Q: How can a nanobody grip a mostly helical patch where aromatic side chains sit among charged ones, many of them acidic? The target is a PIN family protein from Euzebyaceae, the toxin component of a toxin-antitoxin system.

Target sequence: MAEFLVDRSLGRHVVPNAVRAQGHTVHTLWSVYGDAEQDLADTEFLGDAGRHGWAVLTGDMRIRRVAHELAVVEAEGVRMFALPRGHLRGVEQAARFVDNLPAILRACDRPGPYIYAVLRDRIERRWP

Starting nanobody: EVQLVESGGGLVQPGGSLRLSCAASGRTSIILGMGWFRQAPGKGRELVASILLAGGSTYYPDSVEGRFTISRDNAKRMVYLQMNSLRAEDTAVYYCAARRRPGRIDEVDYWGQGTQVTVSS

Structure prediction before any mutation:
Amino acid sequence: MAEFLVDRSLGRHVVPNAVRAQGHTVHTLWSVYGDAEQDLADTEFLGDAGRHGWAVLTGDMRIRRVAHELAVVEAEGVRMFALPRGHLRGVEQAARFVDNLPAILRACDRPGPYIYAVLRDRIERRWP
Amino acid sequence: EVQLVESGGGLVQPGGSLRLSCAASGRTSIILGMGWFRQAPGKGRELVASILLAGGSTYYPDSVEGRFTISRDNAKRMVYLQMNSLRAEDTAVYYCAARRRPGRIDEVDYWGQGTQVTVSS
């Protein structure tokens, strides 16, 4: 069993519930931070995710272009799984994660830091 | 304008237990998380337990996991550290610490004055 943190790009319901239905613990920013999640910098939840051993699920690959956030991923050993395109709707996003969950879990056996793209039928390491 | 006051320290024999308490006062609504650090003579401060107050997520380093438990009572603005199976190497000054909402990443924003825990025969 793995623990995940779903970032705000994947919402509070469709993706978290789909992964929970597979028997895994899924945190949302709301469940962890309550009202504070609205003001939370990404570097803060990435730091907490690394410290707490939560693998991060996100709806896009933008973090690779944001140097200070990527630095936190590296420093805290964050294991991240991202959808490479941001056009998917919630049900399609959930299917991507659920269909690839066995591969995601195998990757989680290795410590971070890394970022994998979650494709239709496989995951691919995109960083480092 | 956030004050943290620790209590519950003292002298205990190896294998014994202590419960530390930390009362937060002032503008406590800005506190994101709280925790306990310890400092043995000649060493830096070491995190031993933390808790994110809204969701209750906890963290422990390996050296204390299974022996120490952090808990919270948000209504009373209290955080507790239950320390069991104490060892001589747990001897230190224990500090309550609080982290506020973002302004500076990964820093403790408020410290208590500390309470001494001594584990000795």

A: It has to cover the rings while compensating any charge it buries. All structures and binding changes here are computed from modelled interfaces, not measured. Numbering is sequential along each chain, with no antibody scheme.

Q: Gain, loss or no change from L52F, A54F and S57V together in CDR2?

A: A predicted gain. Phe52 keeps leucine's contacts with target Tyr33 and Asp48 and adds Val32 and His52. Phe54 spreads from target Tyr33 to Trp30, Ser31 and Gly34, while Val57 adds target His27 to Trp54. Wider nonpolar coverage probably outweighs the loss of backbone hydrogen bonds from binder Gly55 and Thr58 and a salt bridge from binder Asp106. No mutation can be credited alone, and all three enter the baseline.

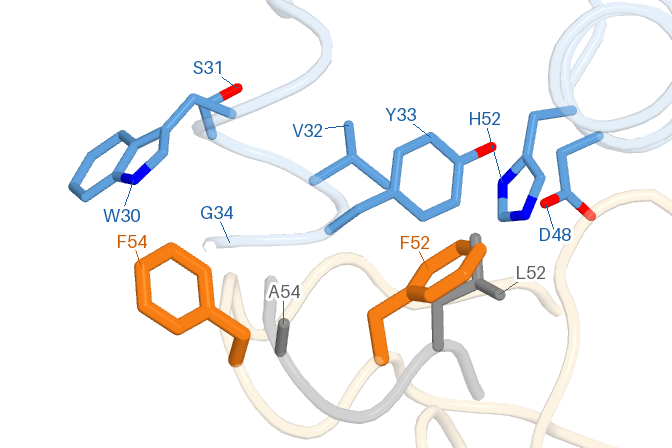
L52F and A54F beside target Trp30 to Gly34, Asp48 and His52, with old side chains gray, new ones orange and target residues blue. Only one of the repeated predictions is pictured each time, with dashes for its possible hydrogen bonds; some don't hold up in repeat predictions, and the text doesn't count them.

Q: Should G55A be considered a gain-of-binding variant?

A: No, predicted binding falls sharply. Binder Gly55 grazes target Ser31 and Val32, and with alanine the model cannot place the nanobody reliably. The loop may need glycine's backbone freedom.

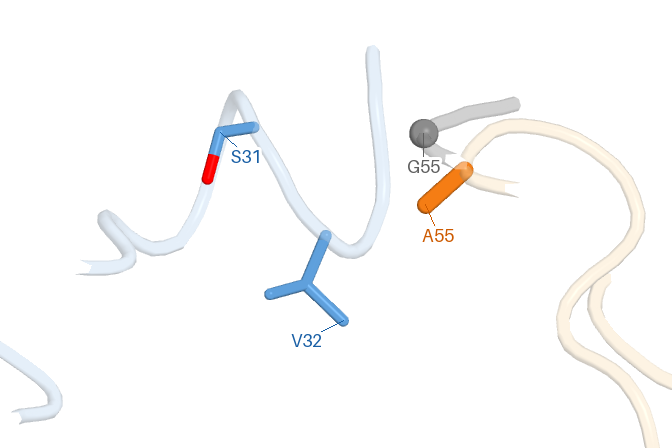
G55A beside target Ser31 and Val32.

Q: I'm tempted to drop the variant with F52Y, F54W and V57L. Would that mean missing a better binder?

A: No, it is predicted to bind far worse. Each mutation enlarges a residue already lying against the target, and no dependable arrangement emerges. Crowding is plausible, but its source is unclear.

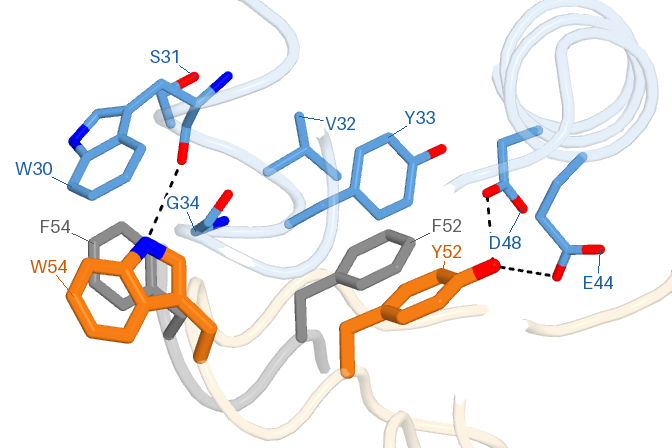
F54W and F52Y beside target Trp30 to Gly34, Glu44 and Asp48.

Q: Say what P102H in CDR3 does to the interaction.

A: Nothing notable in the prediction. Proline rests against target Tyr33, Leu40 and Glu44. Histidine instead hydrogen-bonds to Asp39 and, through its backbone, to Glu44, while binder Gly55 regains its bond to target Val32. The trade seems even, and proline stays.

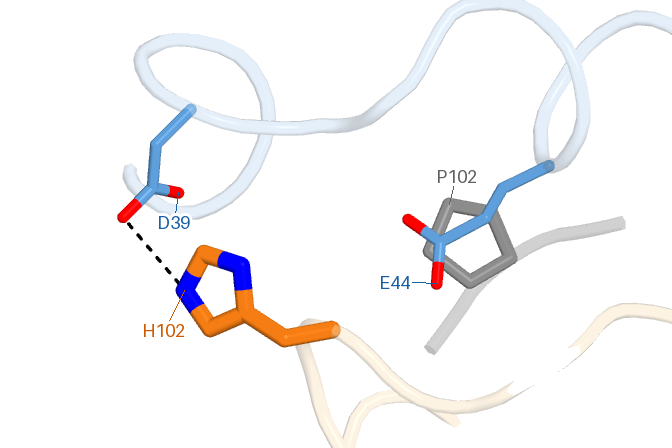
P102H near target Asp39 and Glu44, with the old binder laid onto the new pose.

Q: Gain, loss or no change from R101N with G103D?

A: A large predicted loss. Binder Arg101 forms a salt bridge with target Glu44, and the Gly103 backbone bonds to target Glu44 and Asp48. The variant has no trustworthy placement. Removing a positive charge and adding a negative one likely suits these acids poorly.

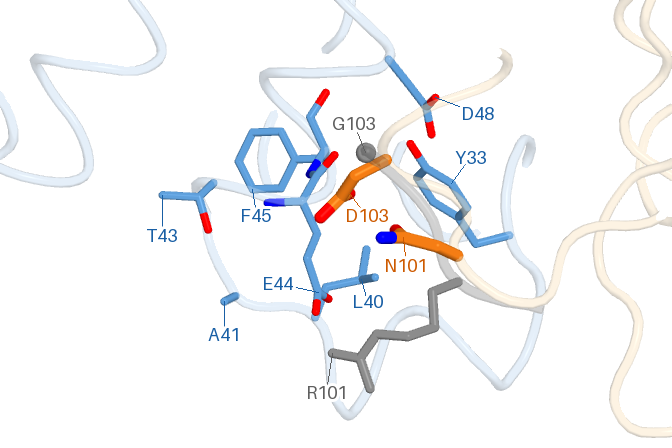
G103D and R101N laid onto the earlier pose, near target Tyr33, Glu44 and Asp48.

Q: Does L32W with V57L count as a gain-of-binding variant?

A: No, modelled binding drops steeply. Leu32 in CDR1 meets target Tyr33, and Val57 meets target His27 and Trp54. The bulkier pair leaves the complex uncertain, and either could be responsible.

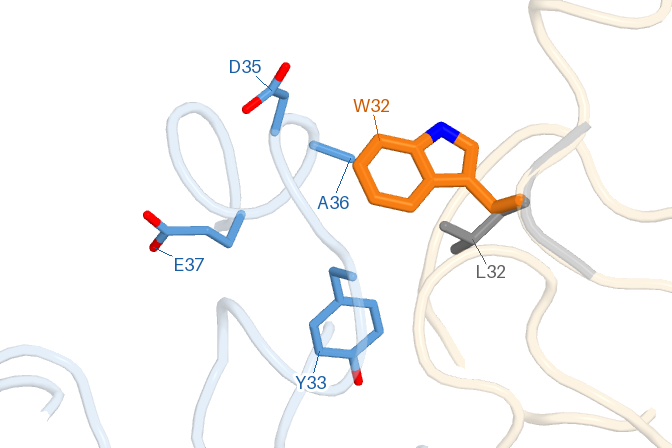
L32W laid onto the earlier pose, near target Tyr33, Asp35, Ala36 and Glu37.

Q: Would skipping L53W with V108Y mean missing a better binder?

A: Yes, it is predicted to bind better, and both join the baseline. Neither position holds a lasting target contact before or after. Elsewhere, binder Gly55 bonds to the target Val32 backbone, and binder Arg99 and Asp106 gain salt bridges to target Glu44 and Arg51, respectively. The new rings may help by shaping the loops.

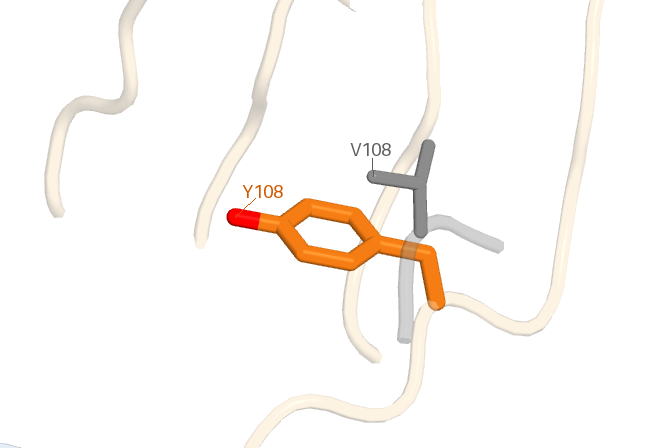
V108Y, with no target residue close enough to draw.

Q: What does I105H do to the interaction?

A: It loosens it greatly in the model. Isoleucine in CDR3 lies against target Gly47 and Glu76, whereas histidine touches Glu44 and Gly47. A polar ring may fit less well than an aliphatic chain, though that shift hardly explains so large a loss.

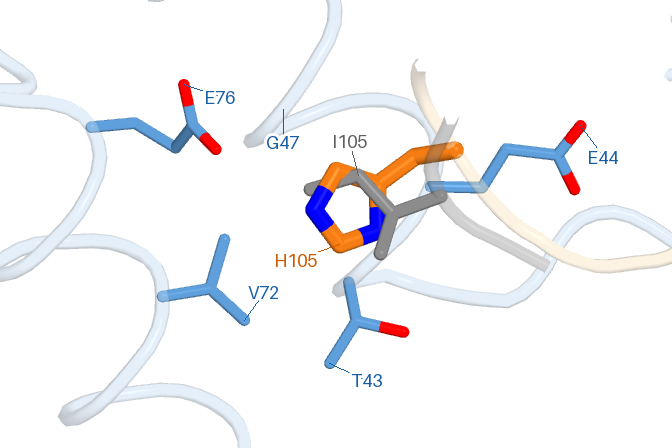
I105H near target Thr43, Glu44, Gly47, Val72 and Glu76.

Q: Gain, loss or no change from R99Q?

A: A heavy predicted loss. Binder Arg99 forms salt bridges with target Glu44 and Asp48, and with neutral glutamine no reliable complex appears. As a lone mutation, this points to the charge pairing as an anchor.

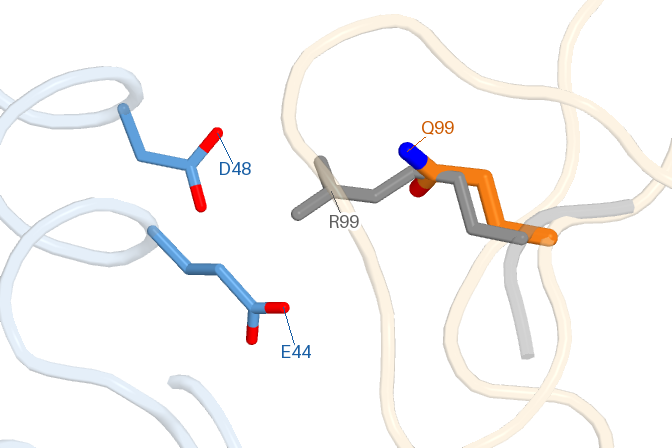
R99Q near target Glu44 and Asp48.

Q: Should F54G, G103E and I105P together be considered a gain?

A: No, expected binding is far weaker, with no convincing fit. The variant removes the ring covering target Trp30 and Tyr33, puts an acid near target Glu44, and constrains the backbone by target Gly47. Any of these could hurt.

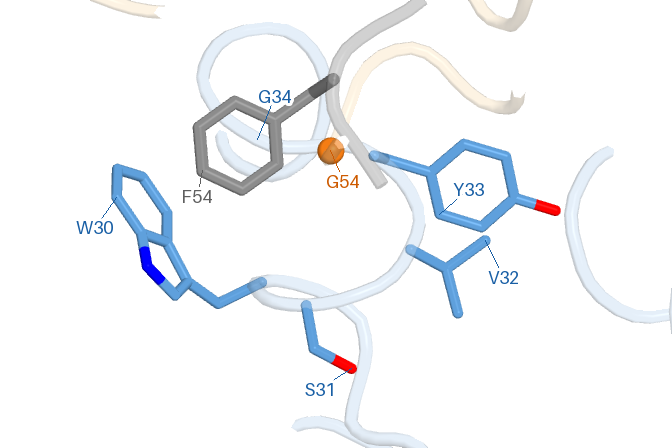
F54G beside target Trp30 to Gly34.

Q: If I drop F52G with Y59S and D106W, do I miss a better binder?

A: No, predicted binding declines severely and the placement becomes uncertain. Binder Phe52 loses the ring that meets target Val32 and Tyr33. Tyr59 and Asp106 give up the ring and charge that engage target Arg51. Their shares cannot be separated.

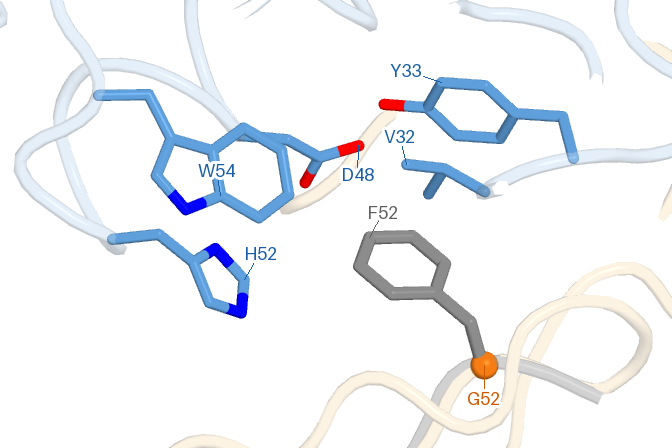
F52G laid onto the earlier pose, near target Val32, Tyr33, Asp48, His52 and Trp54.

Q: Say what I105V does to the interaction.

A: It holds about steady in the model. Valine exchanges target Gly47 and Glu76 for Thr43 and Val72. Unlike histidine it remains branched and nonpolar, which may be enough. The baseline keeps isoleucine.

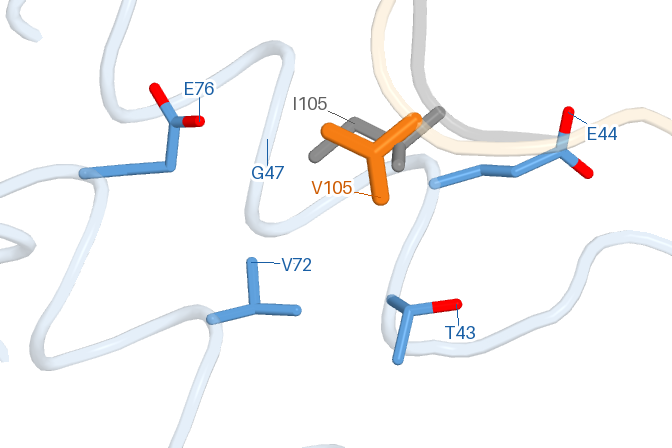
I105V near target Thr43, Glu44, Gly47, Val72 and Glu76.

Q: Gain, loss or no change from P102D?

A: A predicted loss. In this baseline proline only brushes target Asp39, and aspartate only brushes Glu44. Since histidine is tolerated, repulsion from these acids seems likelier than a need for proline.

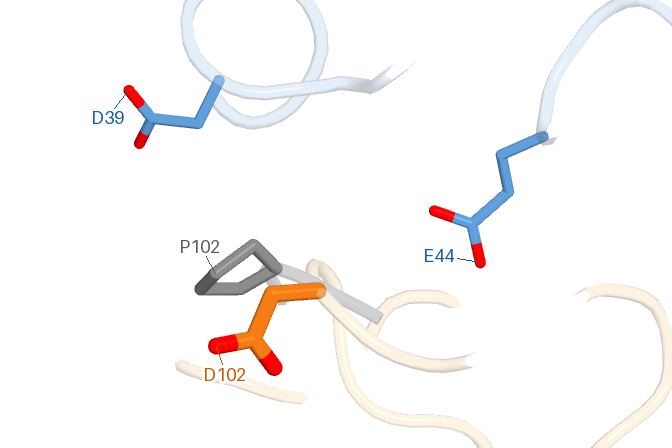
P102D near target Asp39 and Glu44.

Q: Is Y108A a gain-of-binding variant?

A: No, computed binding falls a long way, and the model settles on no arrangement. Binder Tyr108 has no persistent target contact, so contacts don't explain it. Its bulk may support CDR3.

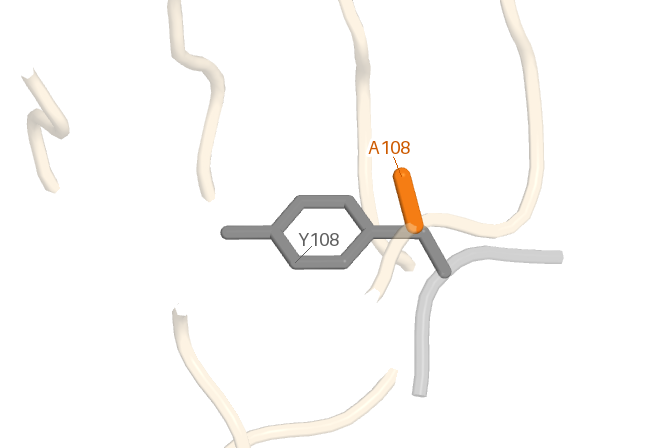
Y108A, with no target residue within drawing range.

Q: Would leaving out F52D with R99N and R101K cost me a better binder?

A: No, it is predicted to be much weaker, with no credible placement. An acid replaces the ring beside target Asp48, and binder position 99 again loses its charge. Lysine stays positive but may not reproduce binder Arg101's salt bridge to target Asp39 and hydrogen bond to the Asp35 backbone.

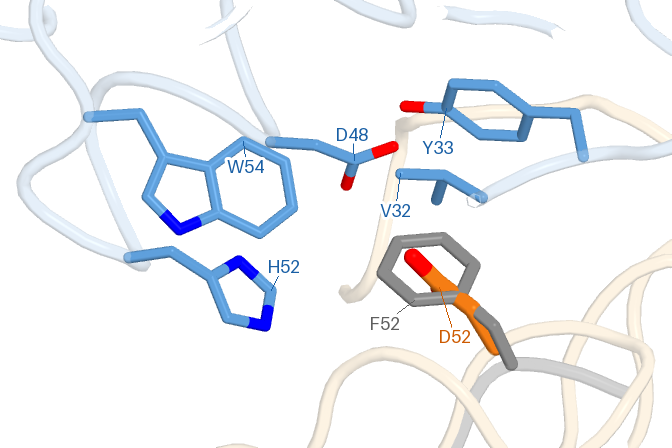
F52D laid onto the earlier pose, near target Val32, Tyr33, Asp48, His52 and Trp54.

Q: What does G103K do to the interaction?

A: It tightens it in the prediction and enters the baseline. Glycine scarcely reaches target Glu44, while lysine lies against it, without a defined salt bridge. Target Arg51 swaps binder Asp106 for Glu107 as its partner and gains contact with framework Leu47. Asp106 no longer sits near target Glu76, though Glu107 approaches target Asp48. Positive charge plausibly suits this acidic area.

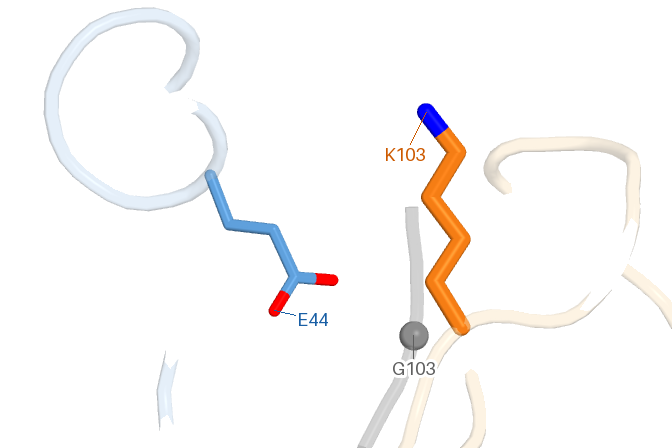
G103K beside target Glu44.

Q: Gain, loss or no change from F52Y, V57A and T58P?

A: A large predicted loss, with the binding geometry unresolved. The variant adds a hydroxyl to the ring by target Tyr33, trims the contact with target His27 and Trp54, and stiffens the backbone near target His52. F52Y appears in an earlier losing set too, but never alone.

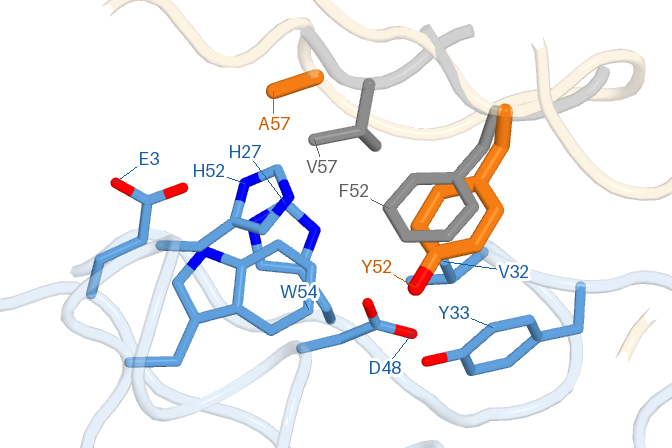
F52Y and V57A laid onto the earlier pose, near target His27, Val32, Tyr33, Asp48, His52 and Trp54.

Q: Should G55Y be considered a gain-of-binding variant?

A: No, modelled binding is far poorer. Binder Gly55 makes a backbone hydrogen bond with target Val32, and tyrosine yields no dependable complex. Given the alanine result, even a small side chain may disturb this close approach.

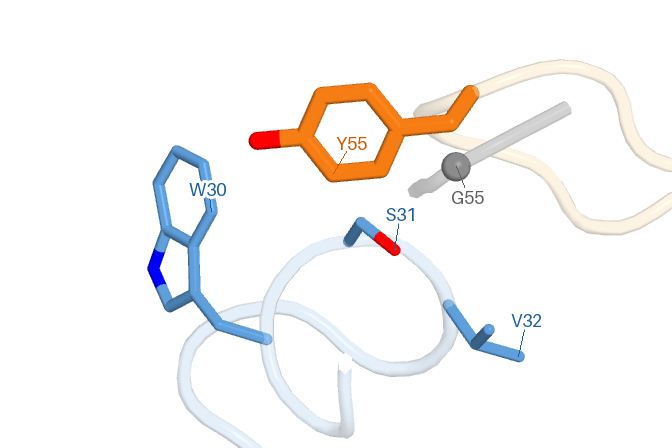
G55Y beside target Trp30, Ser31 and Val32.

Q: Which design comes out best overall?

A: The one carrying L52F, L53W, A54F, S57V, G103K and V108Y. It is predicted to bind far better than the start, with moderate confidence in its interface.

Final nanobody: EVQLVESGGGLVQPGGSLRLSCAASGRTSIILGMGWFRQAPGKGRELVASIFWFGGVTYYPDSVEGRFTISRDNAKRMVYLQMNSLRAEDTAVYYCAARRRPKRIDEYDYWGQGTQVTVSS

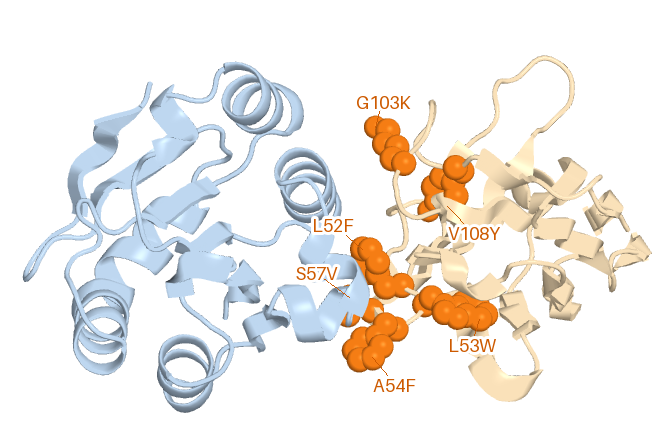
The final complex, with the target pale blue, the binder pale orange and side chains that differ from the start as orange spheres.

Q: What does this target want from a binder?

A: The predictions favor nonpolar coverage from CDR2: Phe52 and Phe54 around target Val32, Tyr33 and Trp30, and Val57 against target His27 and Trp54, with Gly55 allowing backbone pairing. In CDR3 they favor positive charge, with Arg99 at target Asp48 and Lys103 by target Glu44, plus a branched aliphatic residue at 105. Binder Tyr59 and Glu107 engage target Arg51, and Tyr108 seems to matter indirectly.

They argue against a side chain at binder position 55, neutralizing Arg99, an acid at 102, histidine at 105 and alanine at 108. Acids at 103 and further resizing of the CDR2 contacts also look unfavorable, though that evidence comes only from combined mutations.